The starting design was a nanobody directed at a CAP-Gly domain-containing protein from Mucilaginibacter oryzae.

Target sequence: MNNENLAVGTRLRYTGKLFEGFDPQVPQAVFLGYDSNSWTGIWINYRGVVRFVSLSDIEVDKPLTEQ

Starting nanobody, numbered sequentially along the chain: QVQLVESGGGLVQAGDSLRLSCAASGRTSRIYFMAWFRQAPGKEREFVAAIFLPFGVTYYADSVRGRFTISKDNAKNTVNLRMNSLKSEDTAIYYCAALEGGRALRPTSPDQYDYWGQGTQVTVSS

The two are predicted to dock like this:
């Protein structure tokens, strides 16, 4: 996996612990940004809910990066 | 400890544009969403638009998508709603709302919002 910063709008797959409302058959989410107050915290949009998660909880849905 | 004050409402004709503003004051550093909701007589309050303040990401009700634009002005600590192509069904009291942070935020749910303004009337005549 590349160590480059994620761009806003990057399509992700959520791979972390299950949370209320998570459907394993619909793991797609959208990257919104890095949290300014944590080292690994990020914000994602999962099916209309804005969630705080860890970088370790996601993978890029398409491995090719667009720059 | 957050106060919200709406402005910009009024009487306009169908097809016109109008700009609403919401000024936030007090302890605003923990506010993650600001939103507009509206309520027409005899109807429940409905979501219009929201903005996720840390990154400017916007959300819209289907009935206003493409016609309304929510934006923030960080210098003035305000959020604006530009309303274009107004229709008679847009007639309502428009409320500004603010949502304090958490780990899972549902911007379209009015029960999630912690602070509310007094509302500003928008009337669209044909």
């Amino acid at each position: 996996m590349n160590n480059e910063n994620l761009a806003v709008g990057t399509r992700l797959r959520y791979t972390g612990k299950l949370f209320e409302g998570f459907d394993p058959q619909v793991p797609q989410a959208v990257f919104l940004g890095y949290d300014s107050n944590s080292w690994t915290g990020i914000w994602i949009n999962y099916r209309g809910v804005v969630r705080f998660v860890s970088l370790s909880d996601i993978e890029v849905d398409k491995p090719l990066t667009e720059q | 400890q957050v106060q919200l004050v709406e402005s910009g409402g009024g009487l306009v004709q169908a097809g016109d544009s109008l700009r609403l503003s919401c000024a936030a004051s007090g302890r605003t550093s923990r506010i993650y969403f600001m939103a507009w909701f509206r309520q027409a007589p005899g109807k429940e309050r409905e979501f219009v638009a929201a903005i996720f303040l840390p990154f400017g990401v916007t959300y819209y009700a289907d009935s206003v998508r493409g016609r309304f634009t929510i934006s923030k002005d960080n210098a003035k600590n305000t959020v604006n709603l530009r309303m274009n192509s107004l229709k008679s069904e847009d007639t309502a009291i428009y409320y500004c709302a603010a949502l304090e942070g958490g780990r899972a935020l549902r911007p379209t749910s009015p029960d999630q919002y912690d602070y509310w303004g007094q509302g500003t009337q928008v009337t669209v005549s044909s």

All three binding loops met the target's strands. Tyr32 and Phe33 of CDR1 rested on target Trp43 and Val50, respectively. CDR2 covered those residues and target Leu32 to Tyr34, while CDR3 ran along target Val49 to Phe52, pairing backbone to backbone. The structures and binding effects described here, however plausible, were computed and not measured.

## Candidate 1: positions 102 and 104

With arginine in place of Gly102 and glycine in place of Ala104, the binder was predicted to hold the target more loosely. Gly102 had grazed target Trp43, and Ala104 had rested against target Arg51. The variant could not be placed reliably, and neither replacement could be singled out.

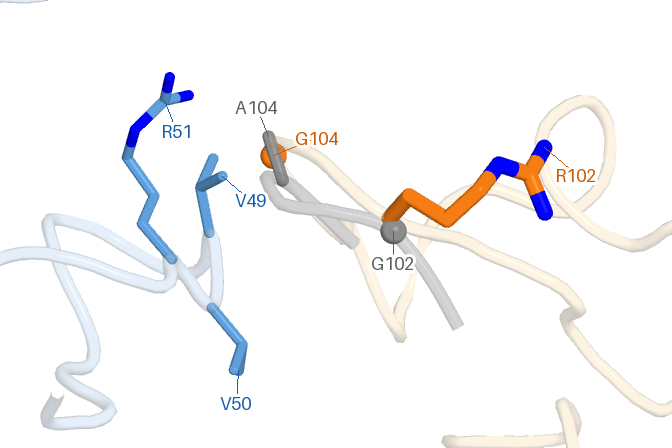
Arg102 and Gly104 near target Val49, Val50 and Arg51, with old side chains gray, new ones orange and target residues blue. These views use one predicted model apiece and draw its polar contacts as dashes; a bond that most other predictions lack is treated as absent in the text.

## Candidate 2: position 52

Tryptophan in place of binder Phe52 lost to the starting design in predicted binding. The phenylalanine had nestled against target Trp43 and Val50. The variant's position was uncertain, but the larger ring may have crowded this hydrophobic spot.

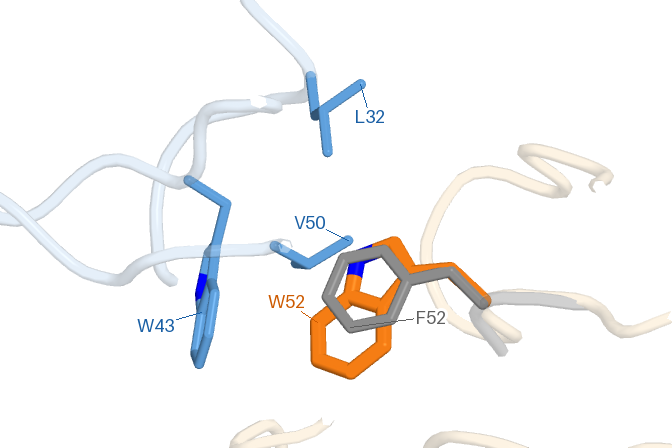
Trp52 overlaid on the earlier pose, near target Leu32, Trp43 and Val50.

## Candidate 3: position 59

Leucine in place of Tyr59 probably impaired binding. The tyrosine had hydrogen-bonded to target Asn45. Leucine offered neither a hydroxyl nor a flat ring, and without a dependable model it was unclear which loss mattered.

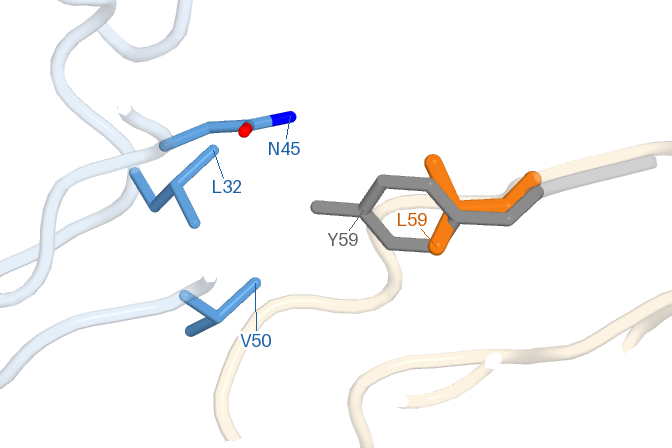
Leu59 near target Leu32, Asn45 and Val50.

## Candidate 4: positions 54 and 55

With arginine in place of Pro54 and leucine in place of Phe55, predicted binding was stronger than at the start. Proline had made no lasting contact, whereas arginine formed a salt bridge with target Asp35. Leucine kept the phenylalanine's contacts with target Leu32, Gly33 and Trp43 but gave up Tyr34, and binder Val57 eased away from Leu32.

The new charge pair plausibly outweighed the lost packing, although the replacements were not separated. Both were carried forward in the best design so far.

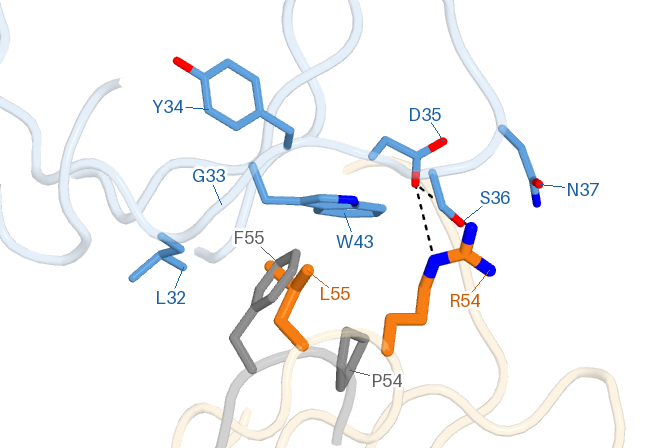
Arg54 and Leu55 near target Leu32, Tyr34, Asp35 and Trp43.

## Candidate 5: positions 59 and 105

Once histidine stood in place of Tyr59 and tyrosine in place of Leu105, modelled binding became much looser. In the best design so far, Tyr59 only brushed target Leu32, Asn45 and Val50, while Leu105 bonded to Val50 through the backbone. No credible arrangement emerged to show which replacement was responsible.

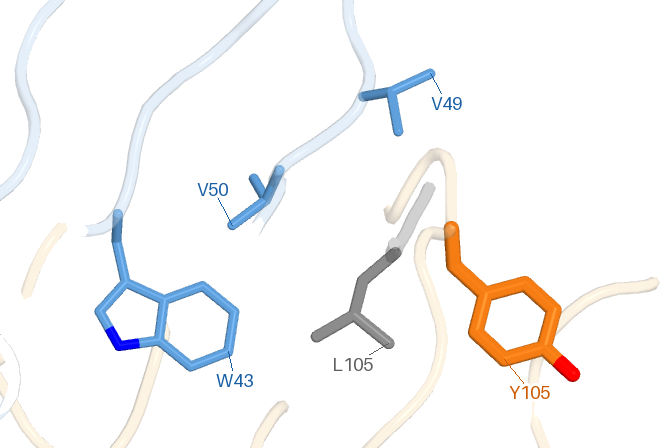
Tyr105 overlaid on the earlier pose, near target Trp43, Val49 and Val50.

## Candidate 6: positions 59 and 105

Against glycine in place of Tyr59 and valine in place of Leu105, the best design so far had a large predicted advantage. Glycine removed the ring beside target Val50, and valine shortened the residue paired with its backbone. Either could have mattered, as the complex was left unresolved.

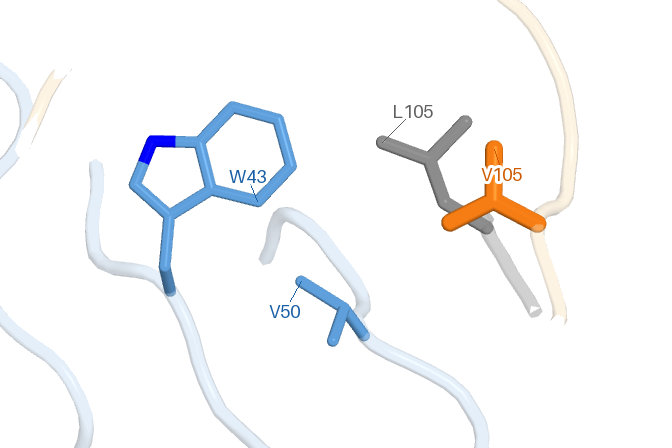
Val105 overlaid on the earlier pose, near target Trp43 and Val50.

## Candidate 7: position 54

Methionine in place of Arg54 was predicted to impair binding severely. Methionine is long and flexible but uncharged, so it could not keep the salt bridge to target Asp35. Although the variant's placement was uncertain, this suggested that charge was what made arginine useful.

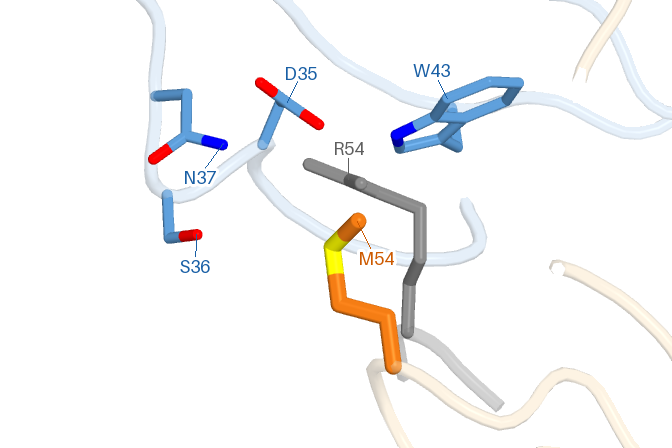
Met54 overlaid on the earlier pose, near target Asp35, Ser36 and Asn37.

## Candidate 8: positions 103 and 106

With glycine in place of Arg103 and aspartate in place of Arg106, computed binding was far weaker than in the best design so far. Arg103 had both hydrogen-bonded to the backbone of target Phe52 and leaned against that residue, while Arg106 lay on target Val49. No firm pose was found, but losing arginine's long carbon chain may have cost packing at either site.

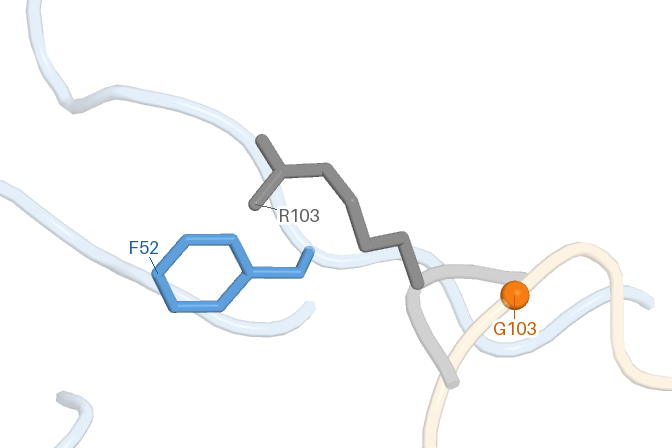
Gly103 overlaid on the earlier pose, near target Phe52.

## Candidate 9: position 59

With histidine in place of Tyr59 as the only change, the binder was expected to bind much more loosely. This replacement alone could therefore account for candidate 5. The variant had no settled position, but a smaller, polar ring perhaps suited target Leu32 and Val50 poorly.

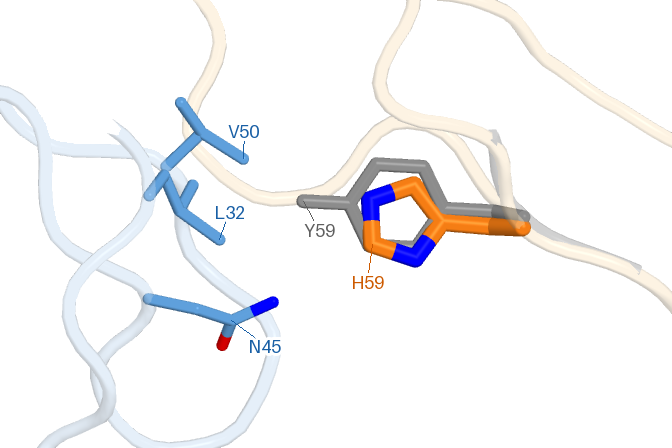
His59 overlaid on the earlier pose, near target Leu32, Asn45 and Val50.

## Candidate 10: positions 102 and 105

Tryptophan in place of Gly102, with threonine in place of Leu105, fell behind the best design so far in predicted binding. One added bulk near target Trp43, and the other put a polar group beside target Val50. The model was too uncertain to distinguish their effects.

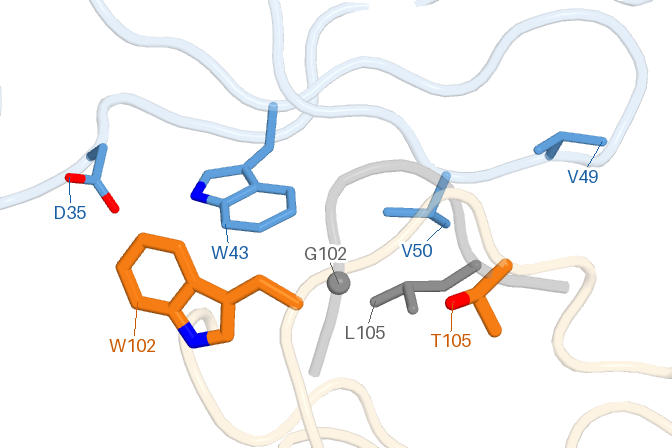
Trp102 and Thr105 near target Asp35, Trp43, Val49 and Val50.

## Candidate 11: positions 30 and 103

Serine in place of Arg30 and proline in place of Arg103 probably weakened binding greatly. Arg30 had no persistent target contact, so suspicion fell on the loss of Arg103 against target Phe52. This remained an inference, with the replacements coupled and no trustworthy pose.

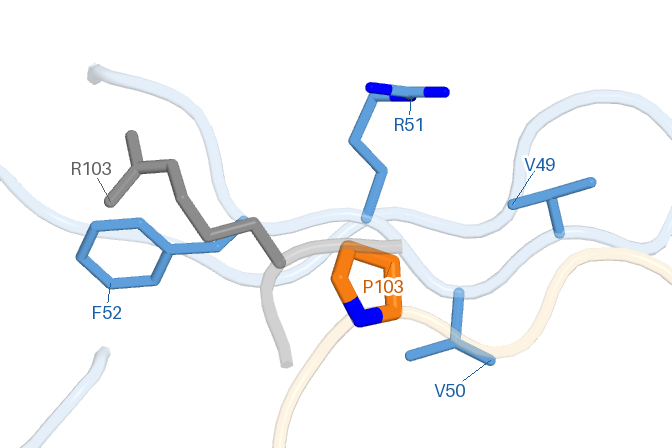
Pro103 overlaid on the earlier pose, near target Arg51 and Phe52.

## Candidate 12: position 59

With phenylalanine in place of Tyr59, modelled binding was stronger than in the best design so far. Where tyrosine had only skimmed its neighbors, phenylalanine settled against target Val50. The hydroxyl was thus dispensable here, and the results with leucine, glycine and histidine suggested a preference for a nonpolar aromatic ring. Phe59 was carried forward.

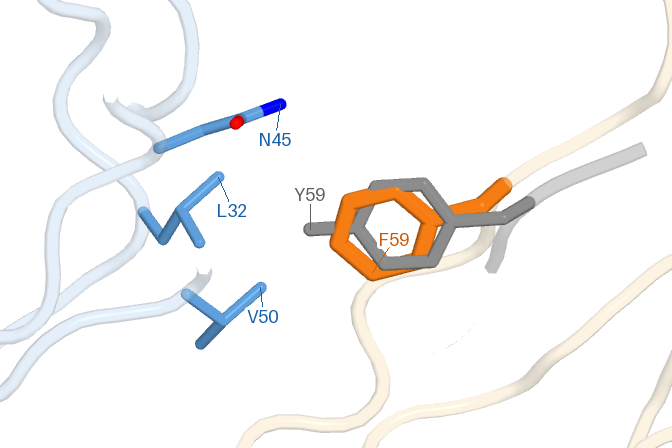
Phe59 near target Leu32, Asn45 and Val50.

## Candidate 13: positions 32 and 57

With leucine in place of both binder Tyr32 and Val57, the predicted hold became much looser. Leu57 reached target Leu32 better than valine had, but binder Leu32 retained little of the tyrosine's contact with target Trp43. Losing that aromatic pairing may have dominated, though neither replacement was tested alone.

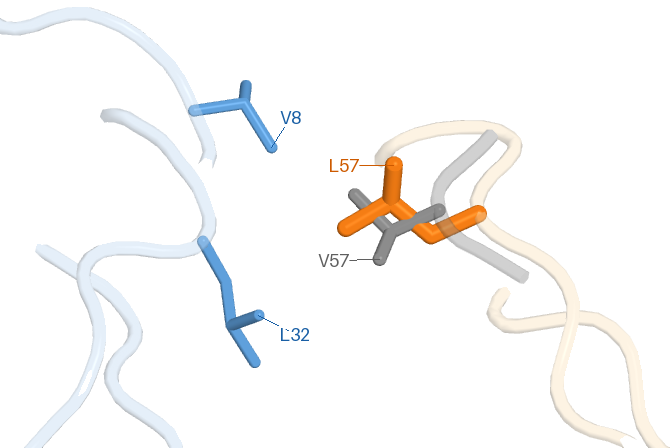
Leu57 near target Val8 and Leu32.

## Candidate 14: positions 54 and 104

Serine in place of Arg54, with arginine in place of Ala104, trailed the best design so far by a wide predicted margin. Serine gave up the salt bridge to target Asp35, and arginine brought positive charge near target Arg51, which alanine had lightly touched. No pose was reliable, but candidate 7 suggested that losing the bridge could suffice.

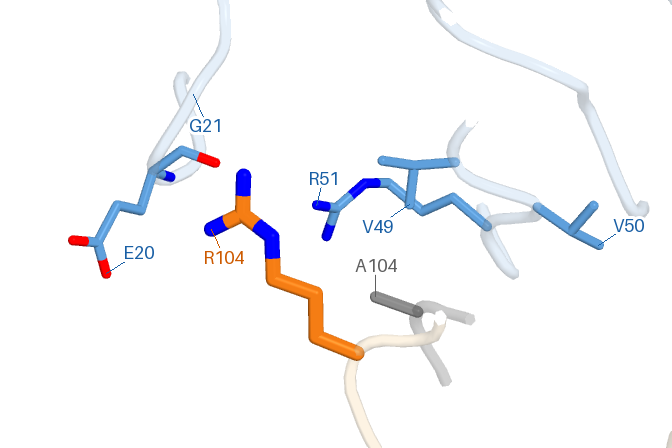
Arg104 overlaid on the earlier pose, near target Glu20, Val49 and Arg51.

## Candidate 15: positions 103 and 105

Leucine in place of Arg103 and serine in place of Leu105 were predicted to impair binding sharply. The original residues had paired with the backbone of target Phe52 and Val50, respectively. Such bonds need no particular side chain, but side chains may help hold a loop in shape. The uncertain model could not confirm this.

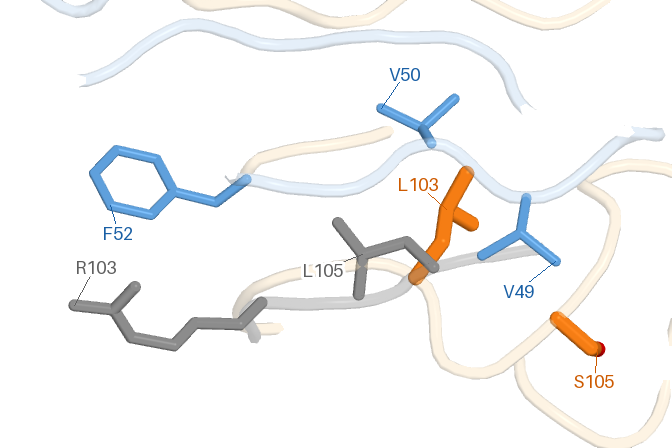
Leu103 and Ser105 overlaid on the earlier pose, near target Val49, Val50 and Phe52.

## Candidate 16: positions 99 and 105

With arginine in place of Leu99 and isoleucine in place of Leu105, computed binding was stronger than in the best design so far. Position 99 made no steady contact before or after, and isoleucine preserved the backbone bond to target Val50. Binder Arg106, however, gained a hydrogen bond to the backbone of target Arg47. Either replacement might have adjusted CDR3 to allow this, and both were kept.

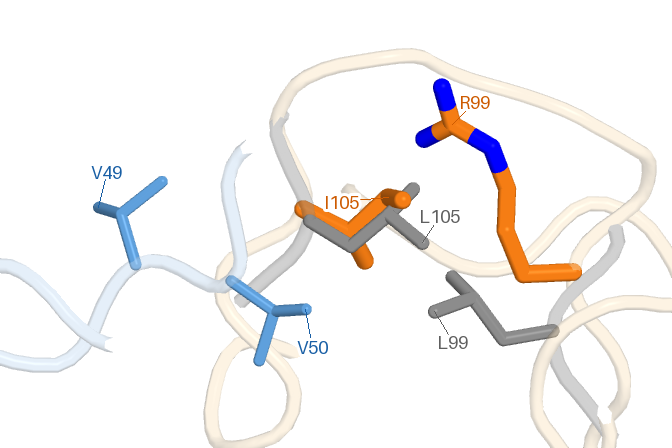
The Arg99 and Ile105 replacements, with target Val49 and Val50.

## Candidate 17: positions 103 and 105

With proline in place of Arg103 and leucine in place of Ile105, the binder was predicted to bind far more loosely. Backbone bonds to target Phe52 and Val50 survived, but proline lacked arginine's packing against Phe52. Since leucine had served in earlier designs, proline was the likelier cause, though it was not isolated.

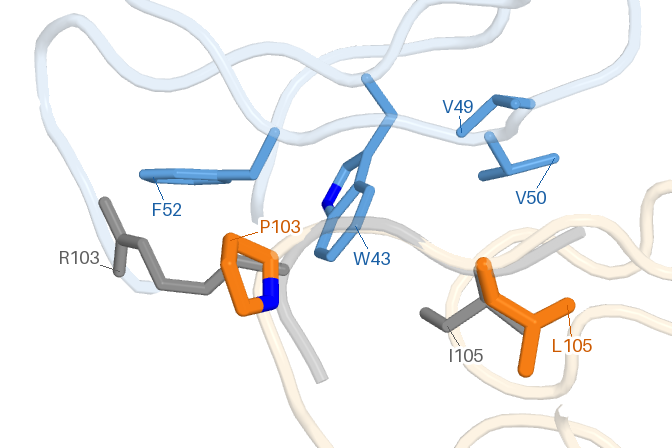
Pro103 and Leu105 near target Trp43, Val50 and Phe52.

## The final design and the target's preferences

Candidate 16 was the best overall, with a confidently modelled interface and far better predicted binding than the start. It carried Arg54, Leu55, Phe59, Arg99 and Ile105.

Final sequence: QVQLVESGGGLVQAGDSLRLSCAASGRTSRIYFMAWFRQAPGKEREFVAAIFLRLGVTFYADSVRGRFTISKDNAKNTVNLRMNSLKSEDTAIYYCAAREGGRAIRPTSPDQYDYWGQGTQVTVSS

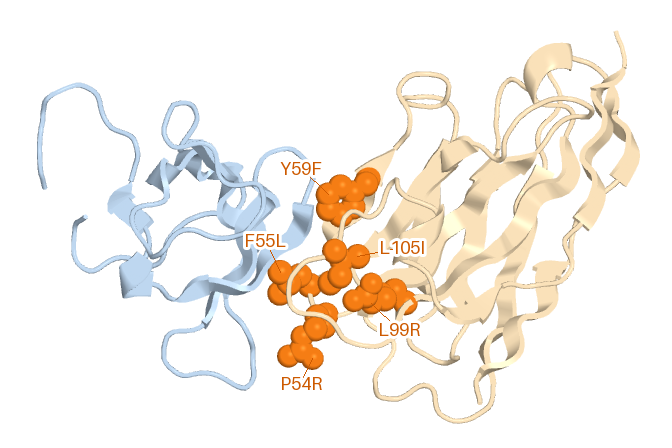
The final complex, with the target pale blue, the binder pale orange and side chains differing from the start as orange spheres.

The predictions favored aromatic side chains around target Trp43 and Val50: tyrosine at binder position 32 and phenylalanine at 33, 52 and 59, although 33 was never varied. Binder Leu55 and Val57 covered target Leu32, and a positive charge at 54 complemented target Asp35. In CDR3, the predictions favored backbone pairing with target Val50 and Phe52, with a branched hydrophobic residue such as isoleucine at 105, Arg103 against Phe52, and Arg106 reaching Val49 and the Arg47 backbone.

They argued against tryptophan at binder position 52, an uncharged residue at 54, and leucine or histidine at 59. More tentatively, because the replacements came in pairs, they discouraged bulk at 102 and the loss of Tyr32, Arg103 or Ala104.